# A nanobody against a YjcQ family protein

The surface this nanobody covered on its target, a YjcQ family protein from Bacillota, was mostly β-strand. It displayed isoleucine, alanine and tyrosine side chains with lysines among them, and a nearby helix added a phenylalanine and another lysine.

Target sequence: MNRKRAMYALLREIERGNEPTFKDFGLTNEMFGEIVELAMNEKLIADAIVKRAGCGNKVIYVILSNAKITMRGLDYLEENSALKKAYKGVKEIISWIH

Starting nanobody: QVQLVETGGGLVQPGGSLRLSCTASGFTFSKSYMTWYRQAPGKQRELVAVIDSNGSLMNYTDSVRGRFTISRDNTKNMVYLQMNSLKPEDTAVYYCNVVVSGSWGQGTQVTVSS

Predicted structure:
């Protein structure tokens, strides 16, 4: 899975006001949660929820309904603007990142 | 004000089944993620299951996966937990909750013993 393309798609959909899911990315909850956590830790987005629970501390859900792109996230999209033409939208994420 | 009322608990033998219900009010139910938690004596409250606002995405902790099914009815503002193949370790007070709420109902006691 191409992590740079996955991050770009995540940030672009959040910037557009959309709420993508792990199924849109063809990822497990764990892998999607890791990407969302990275985006939060790098301050590219704010107000996402990644809930971990159980013995293995596994990701149980990711909620992006209140997620917002930050100014740093907008800078990230601009610095990677070459990906803008290649990224076709949520229905093409799976083929684009896998 | 968020209000949550859990019902359907009881005493069952190992291997038995129960269906819990939750009536919710005081928020926009049809736009909210709903959860079930449980709390065994002397333990912290733990997440059991989650369902998204329209019932298209559900998840469970590993200890209940394949045995429990969360569902919802947005026309009645209700959430359900179908519990099959119950084990003594499922004994707990069960609570429904809305994600982002700090409010809890009284819960419903489930006791699994021979």
């Amino acid at each position: 899975m191409n992590r740079k393309r996955a991050m770009y798609a995540l940030l672009r959909e959040i910037e557009r006001g959309n709420e993508p899911t792990f199924k849109d990315f063809g990822l497990t909850n764990e892998m999607f949660g890791e990407i969302v956590e990275l985006a939060m830790n790098e301050k590219l987005i704010a107000d996402a929820i990644v809930k971990r629970a159980g013995c293995g501390n596994k990701v149980i859900y990711v909620i992006l309904s209140n997620a917002k792109i930050t100014m740093r996230g907008l800078d990230y999209l601009e610095e990677n603007s070459a990906l803008k033409k290649a990224y076709k939208g949520v229905k093409e994420i799976i083929s684009w990142i896998h | 004000q968020v209000q949550l009322v859990e019902t359907g608990g009881g005493l069952v033998q190992p291997g038995g089944s129960l269906r819990l219900s939750c009536t919710a009010s005081g928020f926009t139910f049809s736009k909210s993620y709903m959860t079930w938690y449980r709390q065994a004596p002397g333990k912290q409250r733990e997440l059991v299951a989650v369902i998204d606002s329209n019932g298209s995405l559900m998840n469970y902790t590993d200890s209940v996966r394949g045995r429990f099914t969360i569902s919802r009815d947005n026309t009645k503002n209700m959430v359900y937990l179908q519990m099959n193949s119950l084990k003594p370790e499922d004994t707990a007070v069960y609570y429904c909750n809305v994600v982002v709420s700090g409010s809890w109902g009284q819960g419903t006691q489930v006791t699994v013993s021979s």

Numbering runs sequentially along each chain, without an antibody scheme. The binder's CDRs met the target's Ile60, Tyr61 and Ile63 on the strands, and Phe22 and Lys23 on the helix. From the framework, binder Leu47 lay against the target's Lys51, Ala53, Ile60 and Tyr61, while binder Asp62 formed a salt bridge with target Lys58.

All structures and changes in binding described here were computed, not measured. In each round, a script made replacements in the best nanobody so far, called the parent.

## Round 1: Leu57Val

Leu57, in CDR2, rested on the target's Phe22 and Lys23. With valine there, the predicted consequence was impaired binding. The variant could not be placed reliably on the target. Valine is hydrophobic too, but shorter, and may have lacked the reach to cover the helix.

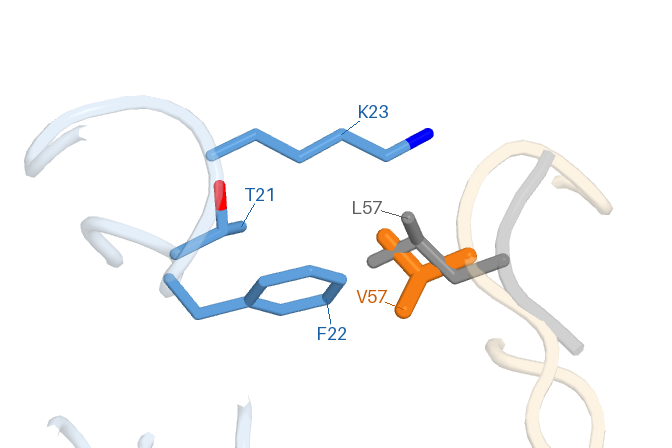
Leu57Val near target Thr21, Phe22 and Lys23, with the old side chain gray, the new one orange and target residues blue. Only one of the repeated predictions is pictured each time, with dashes for its possible hydrogen bonds; the description keeps to bonds found in a majority of the models.

## Round 2: Asn59Thr

Asn59, also in CDR2, lay against target Ile60 and hydrogen-bonded to its backbone. Against the parent, the threonine variant was predicted to lose on binding, and its position on the target was uncertain. Threonine can form hydrogen bonds, but its shorter, branched shape perhaps fitted poorly beside the strand.

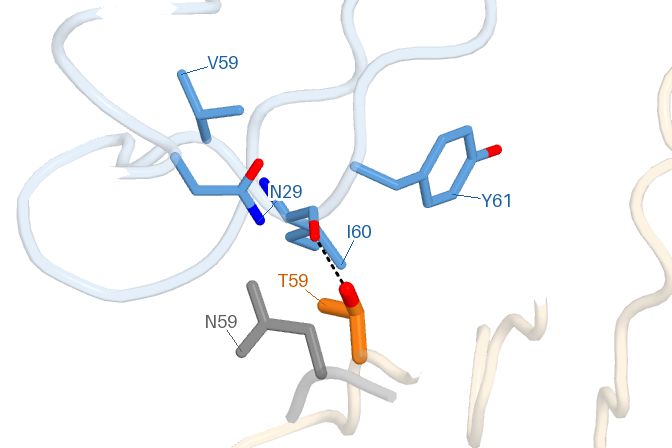
Asn59Thr with target Asn29, Val59, Ile60 and Tyr61.

## Round 3: Val50Ser

Val50 of CDR2 sat against target Tyr61. The serine variant showed greatly reduced binding in the prediction, with no dependable docking arrangement. A small polar side chain probably removed the nonpolar cover that the tyrosine ring needed.

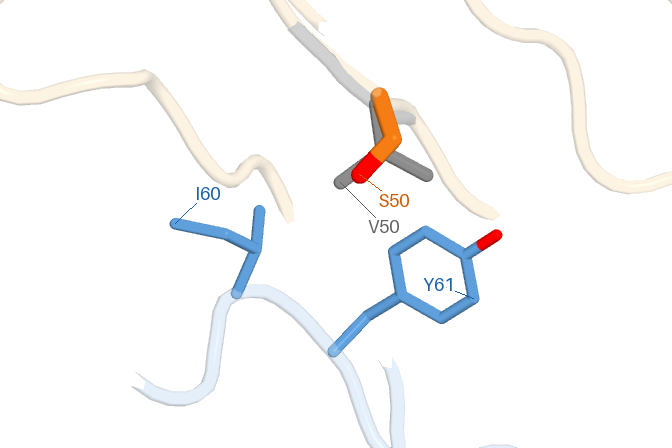
Val50Ser overlaid on the parent's pose, with target Ile60 and Tyr61.

## Round 4: Tyr33Thr and Asn54Ser

Tyr33, in CDR1, leaned on target Ile63, whereas Asn54, in CDR2, had no persistent partner. The predicted effect of replacing them with threonine and serine was weaker binding. The complex was poorly defined. Losing the ring over Ile63 was the more obvious suspect, although the replacements could not be judged separately.

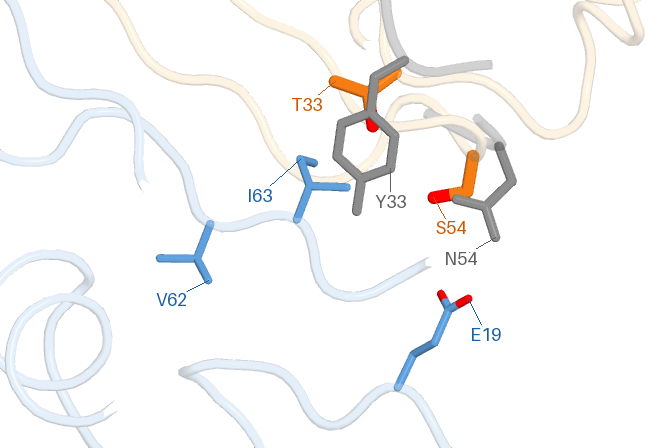
Tyr33Thr and Asn54Ser, with target Glu19, Val62 and Ile63.

## Round 5: Tyr33Leu

Here the tyrosine against target Ile63 alone became leucine. Predicted binding got much worse, and no convincing complex emerged. Hydrophobicity by itself seemed insufficient at this position, which may have needed the broad face of an aromatic ring.

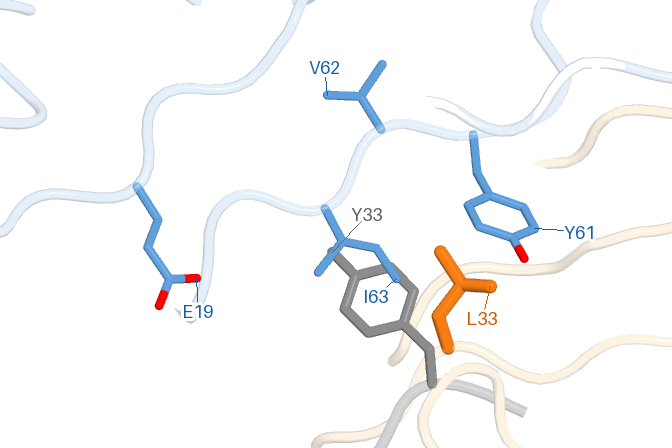
Tyr33Leu among target Glu19, Tyr61, Val62 and Ile63.

## Round 6: Ser56Ala

Ser56, in CDR2, only grazed target Lys23. Changing it to alanine had essentially no net effect on modelled binding, and the parent was retained. Alanine made the same glancing contact, suggesting that the hydroxyl contributed little at this edge.

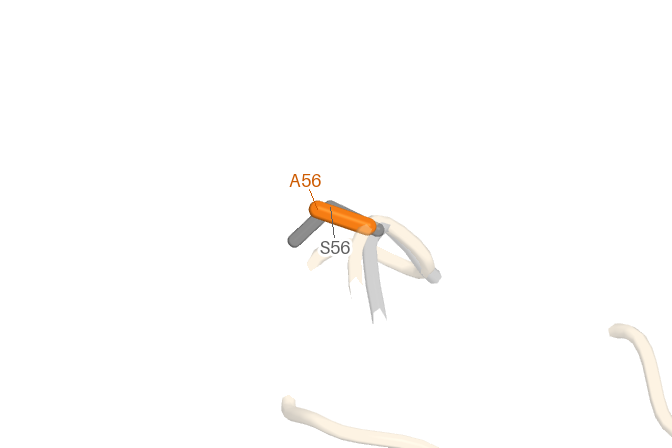
Ser56Ala, with no target residue close enough to be drawn.

## Round 7: Leu57Lys and Val100Arg

Leu57 covered the target's Phe22 and Lys23, while Val100, in CDR3, brushed target Ile49. With lysine and arginine in their places, the variant lost to the parent by a wide margin in predicted binding. Its binding mode was unresolved. Both replacements brought positive charge toward hydrophobic residues, and the new lysine might also have been repelled by target Lys23. Either could have been responsible.

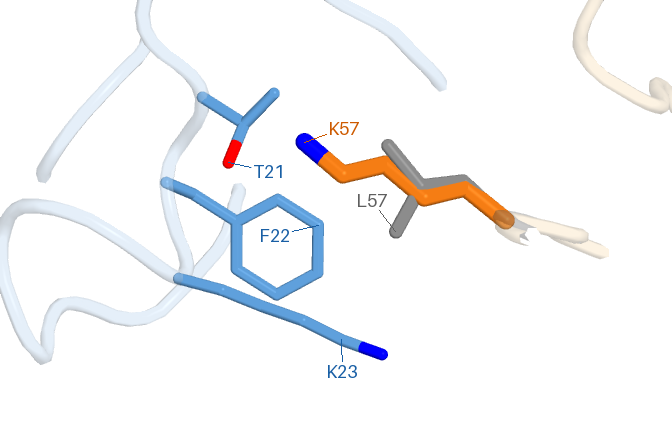
Leu57Lys superposed on the parent's pose, beside target Thr21, Phe22 and Lys23.

## Round 8: Val50Leu and Asn59Trp

Val50 met target Tyr61, and Asn59 made the backbone hydrogen bond to target Ile60. The variant with leucine and tryptophan showed sharply reduced predicted binding and found no settled position. Enlarging both side chains may have crowded the strand, though their individual effects remained unknown.

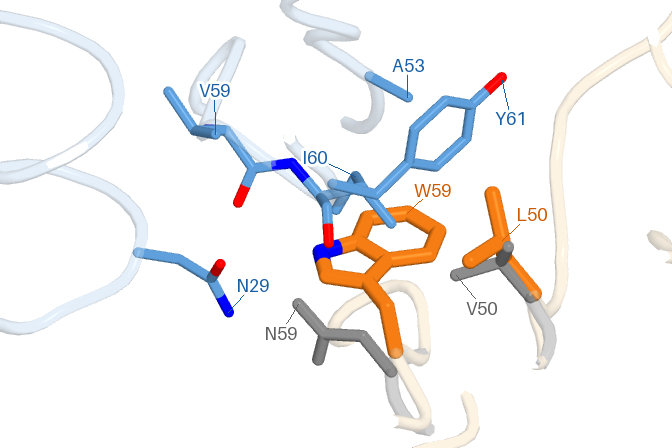
Asn59Trp and Val50Leu laid onto the parent's pose, with target Asn29, Ala53, Val59, Ile60 and Tyr61.

## Round 9: Tyr33Gln and Val99Leu

Tyr33 shared target Ile63 with Val99 of CDR3, which also touched target Tyr61. The computed effect of glutamine and leucine at these positions was much weaker binding. No trustworthy contacts could be assigned. Glutamine gave up the ring and leucine altered the shape next to it, so either might have spoiled the packing over Ile63.

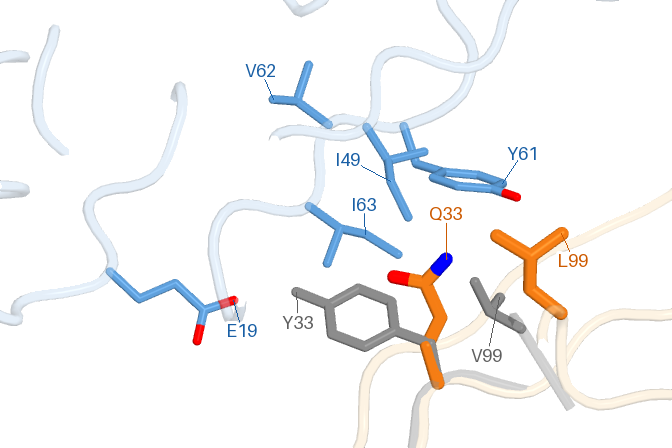
Val99Leu and Tyr33Gln overlaid on the parent's pose, with target Glu19, Ile49, Tyr61, Val62 and Ile63.

## Round 10: Val100Leu

Val100, which just reached target Ile49, became leucine. Predicted binding stayed about where it was, so the replacement was not kept. The longer side chain did settle against Ile49, but extra contact at this apparently peripheral spot brought no clear benefit.

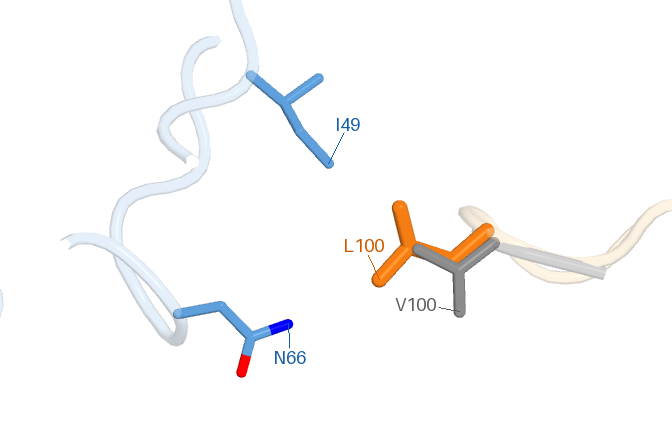
Val100Leu near target Ile49 and Asn66.

## Round 11: Asn59Asp

Asn59, the hydrogen-bonding partner of target Ile60, was changed to aspartate. What followed in the prediction was impaired binding, with the nanobody's placement left in doubt. Aspartate has nearly the same shape, but its side chain is charged and cannot donate a hydrogen bond. Together with the threonine result, this suggested that both the geometry and the chemistry of the neutral amide mattered.

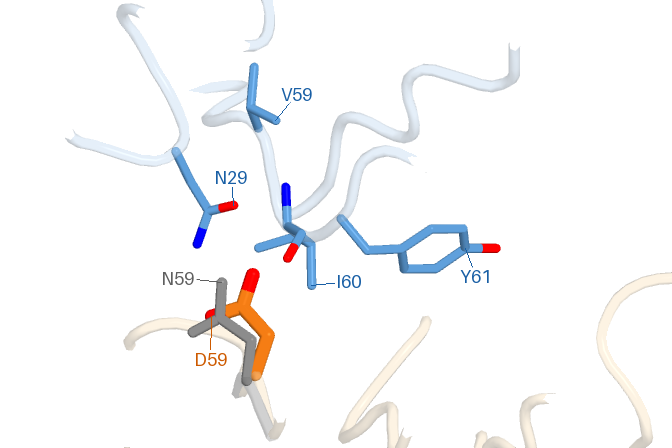
Asn59Asp superposed on the parent's pose, with target Asn29, Val59, Ile60 and Tyr61.

## Round 12: Tyr33Arg and Asn59Val

Tyr33 lay on target Ile63, and Asn59 held the backbone of target Ile60. Against the parent, the variant with arginine and valine was expected to lose heavily on binding. It yielded no credible docked structure. Removing either the ring or the amide had already been unfavorable, so both replacements plausibly contributed.

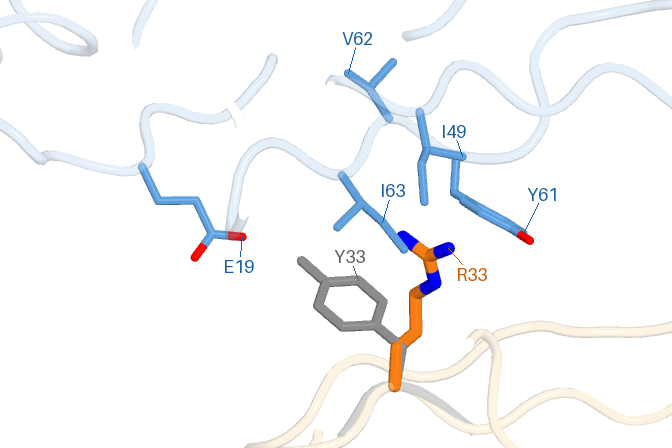
Tyr33Arg laid onto the parent's pose, with target Glu19, Ile49, Tyr61, Val62 and Ile63.

## Round 13: Tyr33Trp and Val100Asn

Tyr33 contacted target Ile63, while Val100 skimmed target Ile49. The variant with tryptophan and asparagine showed greatly improved predicted binding and became the parent, carrying both replacements forward.

Trp33 kept the contact with Ile63 and extended onto target Tyr61, whereas Asn100 stayed at the fringe of Ile49. An indole is broad enough to span Tyr61 and Ile63, which lie next to each other on one face of the strand. That made an attractive explanation, but neither replacement was tried alone, so the gain belonged to the pair.

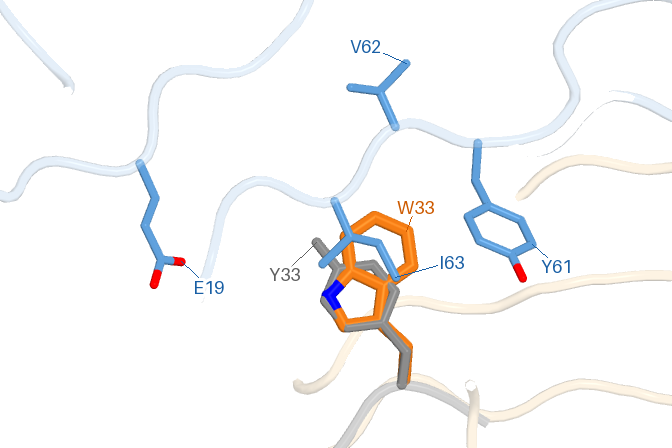
Tyr33Trp among target Glu19, Tyr61, Val62 and Ile63.

## Round 14: Asn100Gly

The newly introduced Asn100 had only marginal contact with target Ile49. The predicted effect of glycine here was far weaker binding than the parent's, and the complex could no longer be modelled with confidence. So slight a contact did not explain the loss. Glycine may instead have loosened CDR3 and unsettled the neighboring Val99.

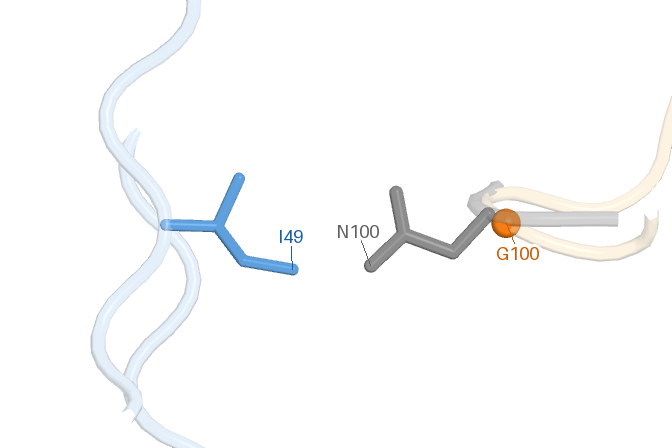
Asn100Gly overlaid on the parent's pose, beside target Ile49.

## Round 15: Val99Phe and Asn100Ile

Val99 sat against the target's Tyr61 and Ile63, with Asn100 at the edge of target Ile49. With phenylalanine and isoleucine, computed binding got much worse, and the docking was unreliable. Phenylalanine may have competed with binder Trp33 for the same surface, although a contribution from isoleucine could not be excluded.

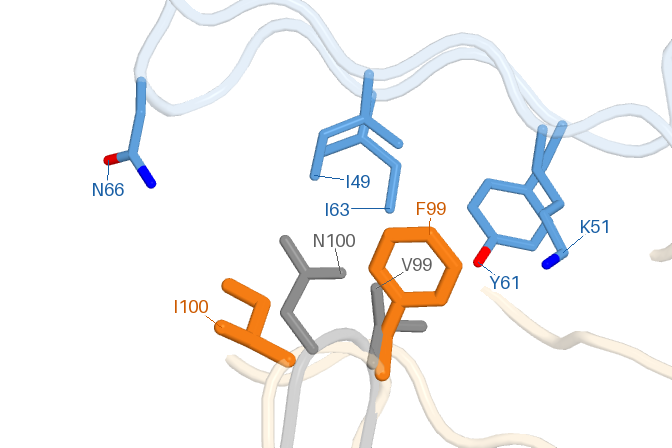
Val99Phe and Asn100Ile superposed on the parent's pose, with target Ile49, Lys51, Tyr61, Ile63 and Asn66.

## Round 16: Leu57Phe

In the current parent, Leu57 lay along the target's Thr21, Phe22 and Lys23. It was changed to phenylalanine, and what followed was enhanced predicted binding. This variant became the parent.

Phe57 gave up Thr21 and Lys23, kept Phe22 and reached target Tyr61. Elsewhere, the binder's framework Thr61 came to rest on target Ala53. The ring probably helped by joining an aromatic residue of the helix to one of the strand, a gap that leucine had not bridged and valine would be too short to span.

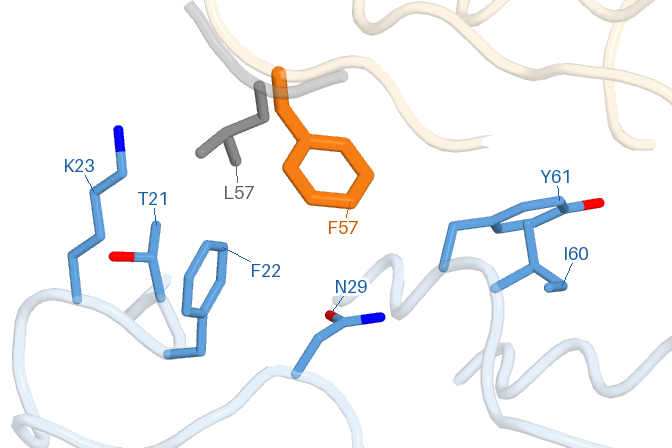
Leu57Phe with target Thr21, Phe22, Lys23, Asn29, Ile60 and Tyr61.

## Round 17: Asn54Ser and Asn100Gly

Asn54 had no lasting contact with the target, and Asn100 lightly touched target Ile49. Against the parent, the variant with serine and glycine lost by a large margin in modelled binding, and its placement was uncertain. Glycine alone had caused a large predicted loss in the preceding parent, so it was the probable cause again. Serine's own effect was not isolated.

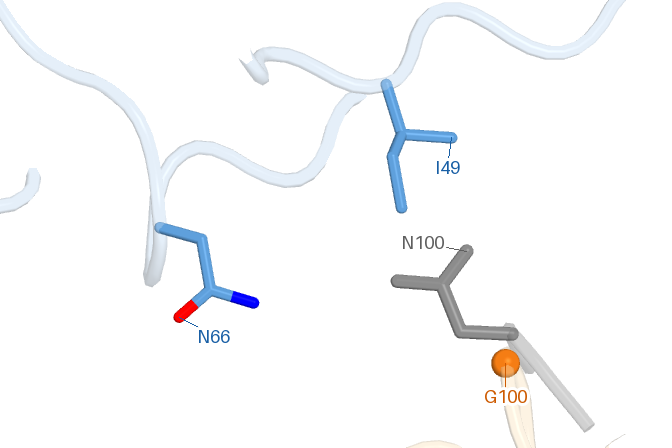
Asn100Gly near target Ile49 and Asn66.

## The resulting nanobody: Tyr33Trp, Leu57Phe and Val100Asn

The best design overall came from round 16. It was predicted to bind far better than the starting nanobody, with moderate confidence in the modelled interface.

Final sequence: QVQLVETGGGLVQPGGSLRLSCTASGFTFSKSWMTWYRQAPGKQRELVAVIDSNGSFMNYTDSVRGRFTISRDNTKNMVYLQMNSLKPEDTAVYYCNVVNSGSWGQGTQVTVSS

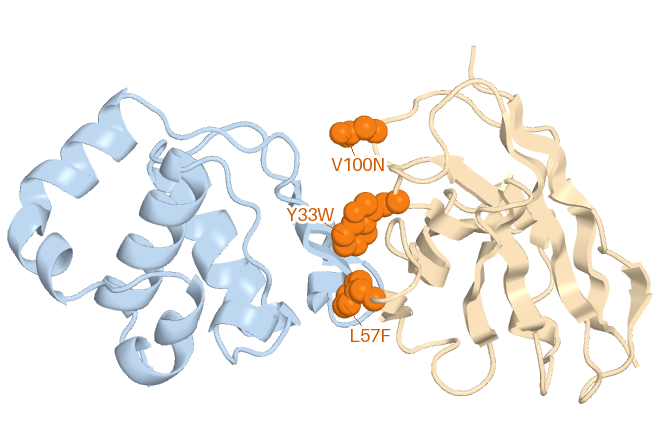
The whole final complex, with the target pale blue, the binder pale orange and side chains that differ from the start as orange spheres.

## What this target wanted from a binder

The predictions favored close hydrophobic packing around target Tyr61, which was met by the binder's Trp33, Val50, Phe57 and Val99. Position 33 did best with a broad aromatic ring covering the target's Tyr61 and Ile63, bearing in mind that tryptophan arrived together with Asn100. Position 57 did best with phenylalanine linking the target's Phe22 and Tyr61. Compact valines remained the choice at binder positions 50 and 99, although larger residues were tried there only in combinations.

At binder position 59, the predictions favored asparagine and its hydrogen bond to the backbone of target Ile60. The framework completed the interface, with Leu47 on the target's Lys51, Ala53 and Ile60, Thr61 on target Ala53, and Asp62 paired with target Lys58. Those framework residues were never varied, so their requirements stayed untested.

In the binder, the predictions argued against nonaromatic residues at 33, serine at 50, valine at 57, and threonine or aspartate at 59. Added positive charge at 57 and 100 was unfavorable as a pair. The margins were more forgiving, accepting alanine at 56 and leucine at 100, but glycine at 100 was one to avoid despite how little that position touched the target.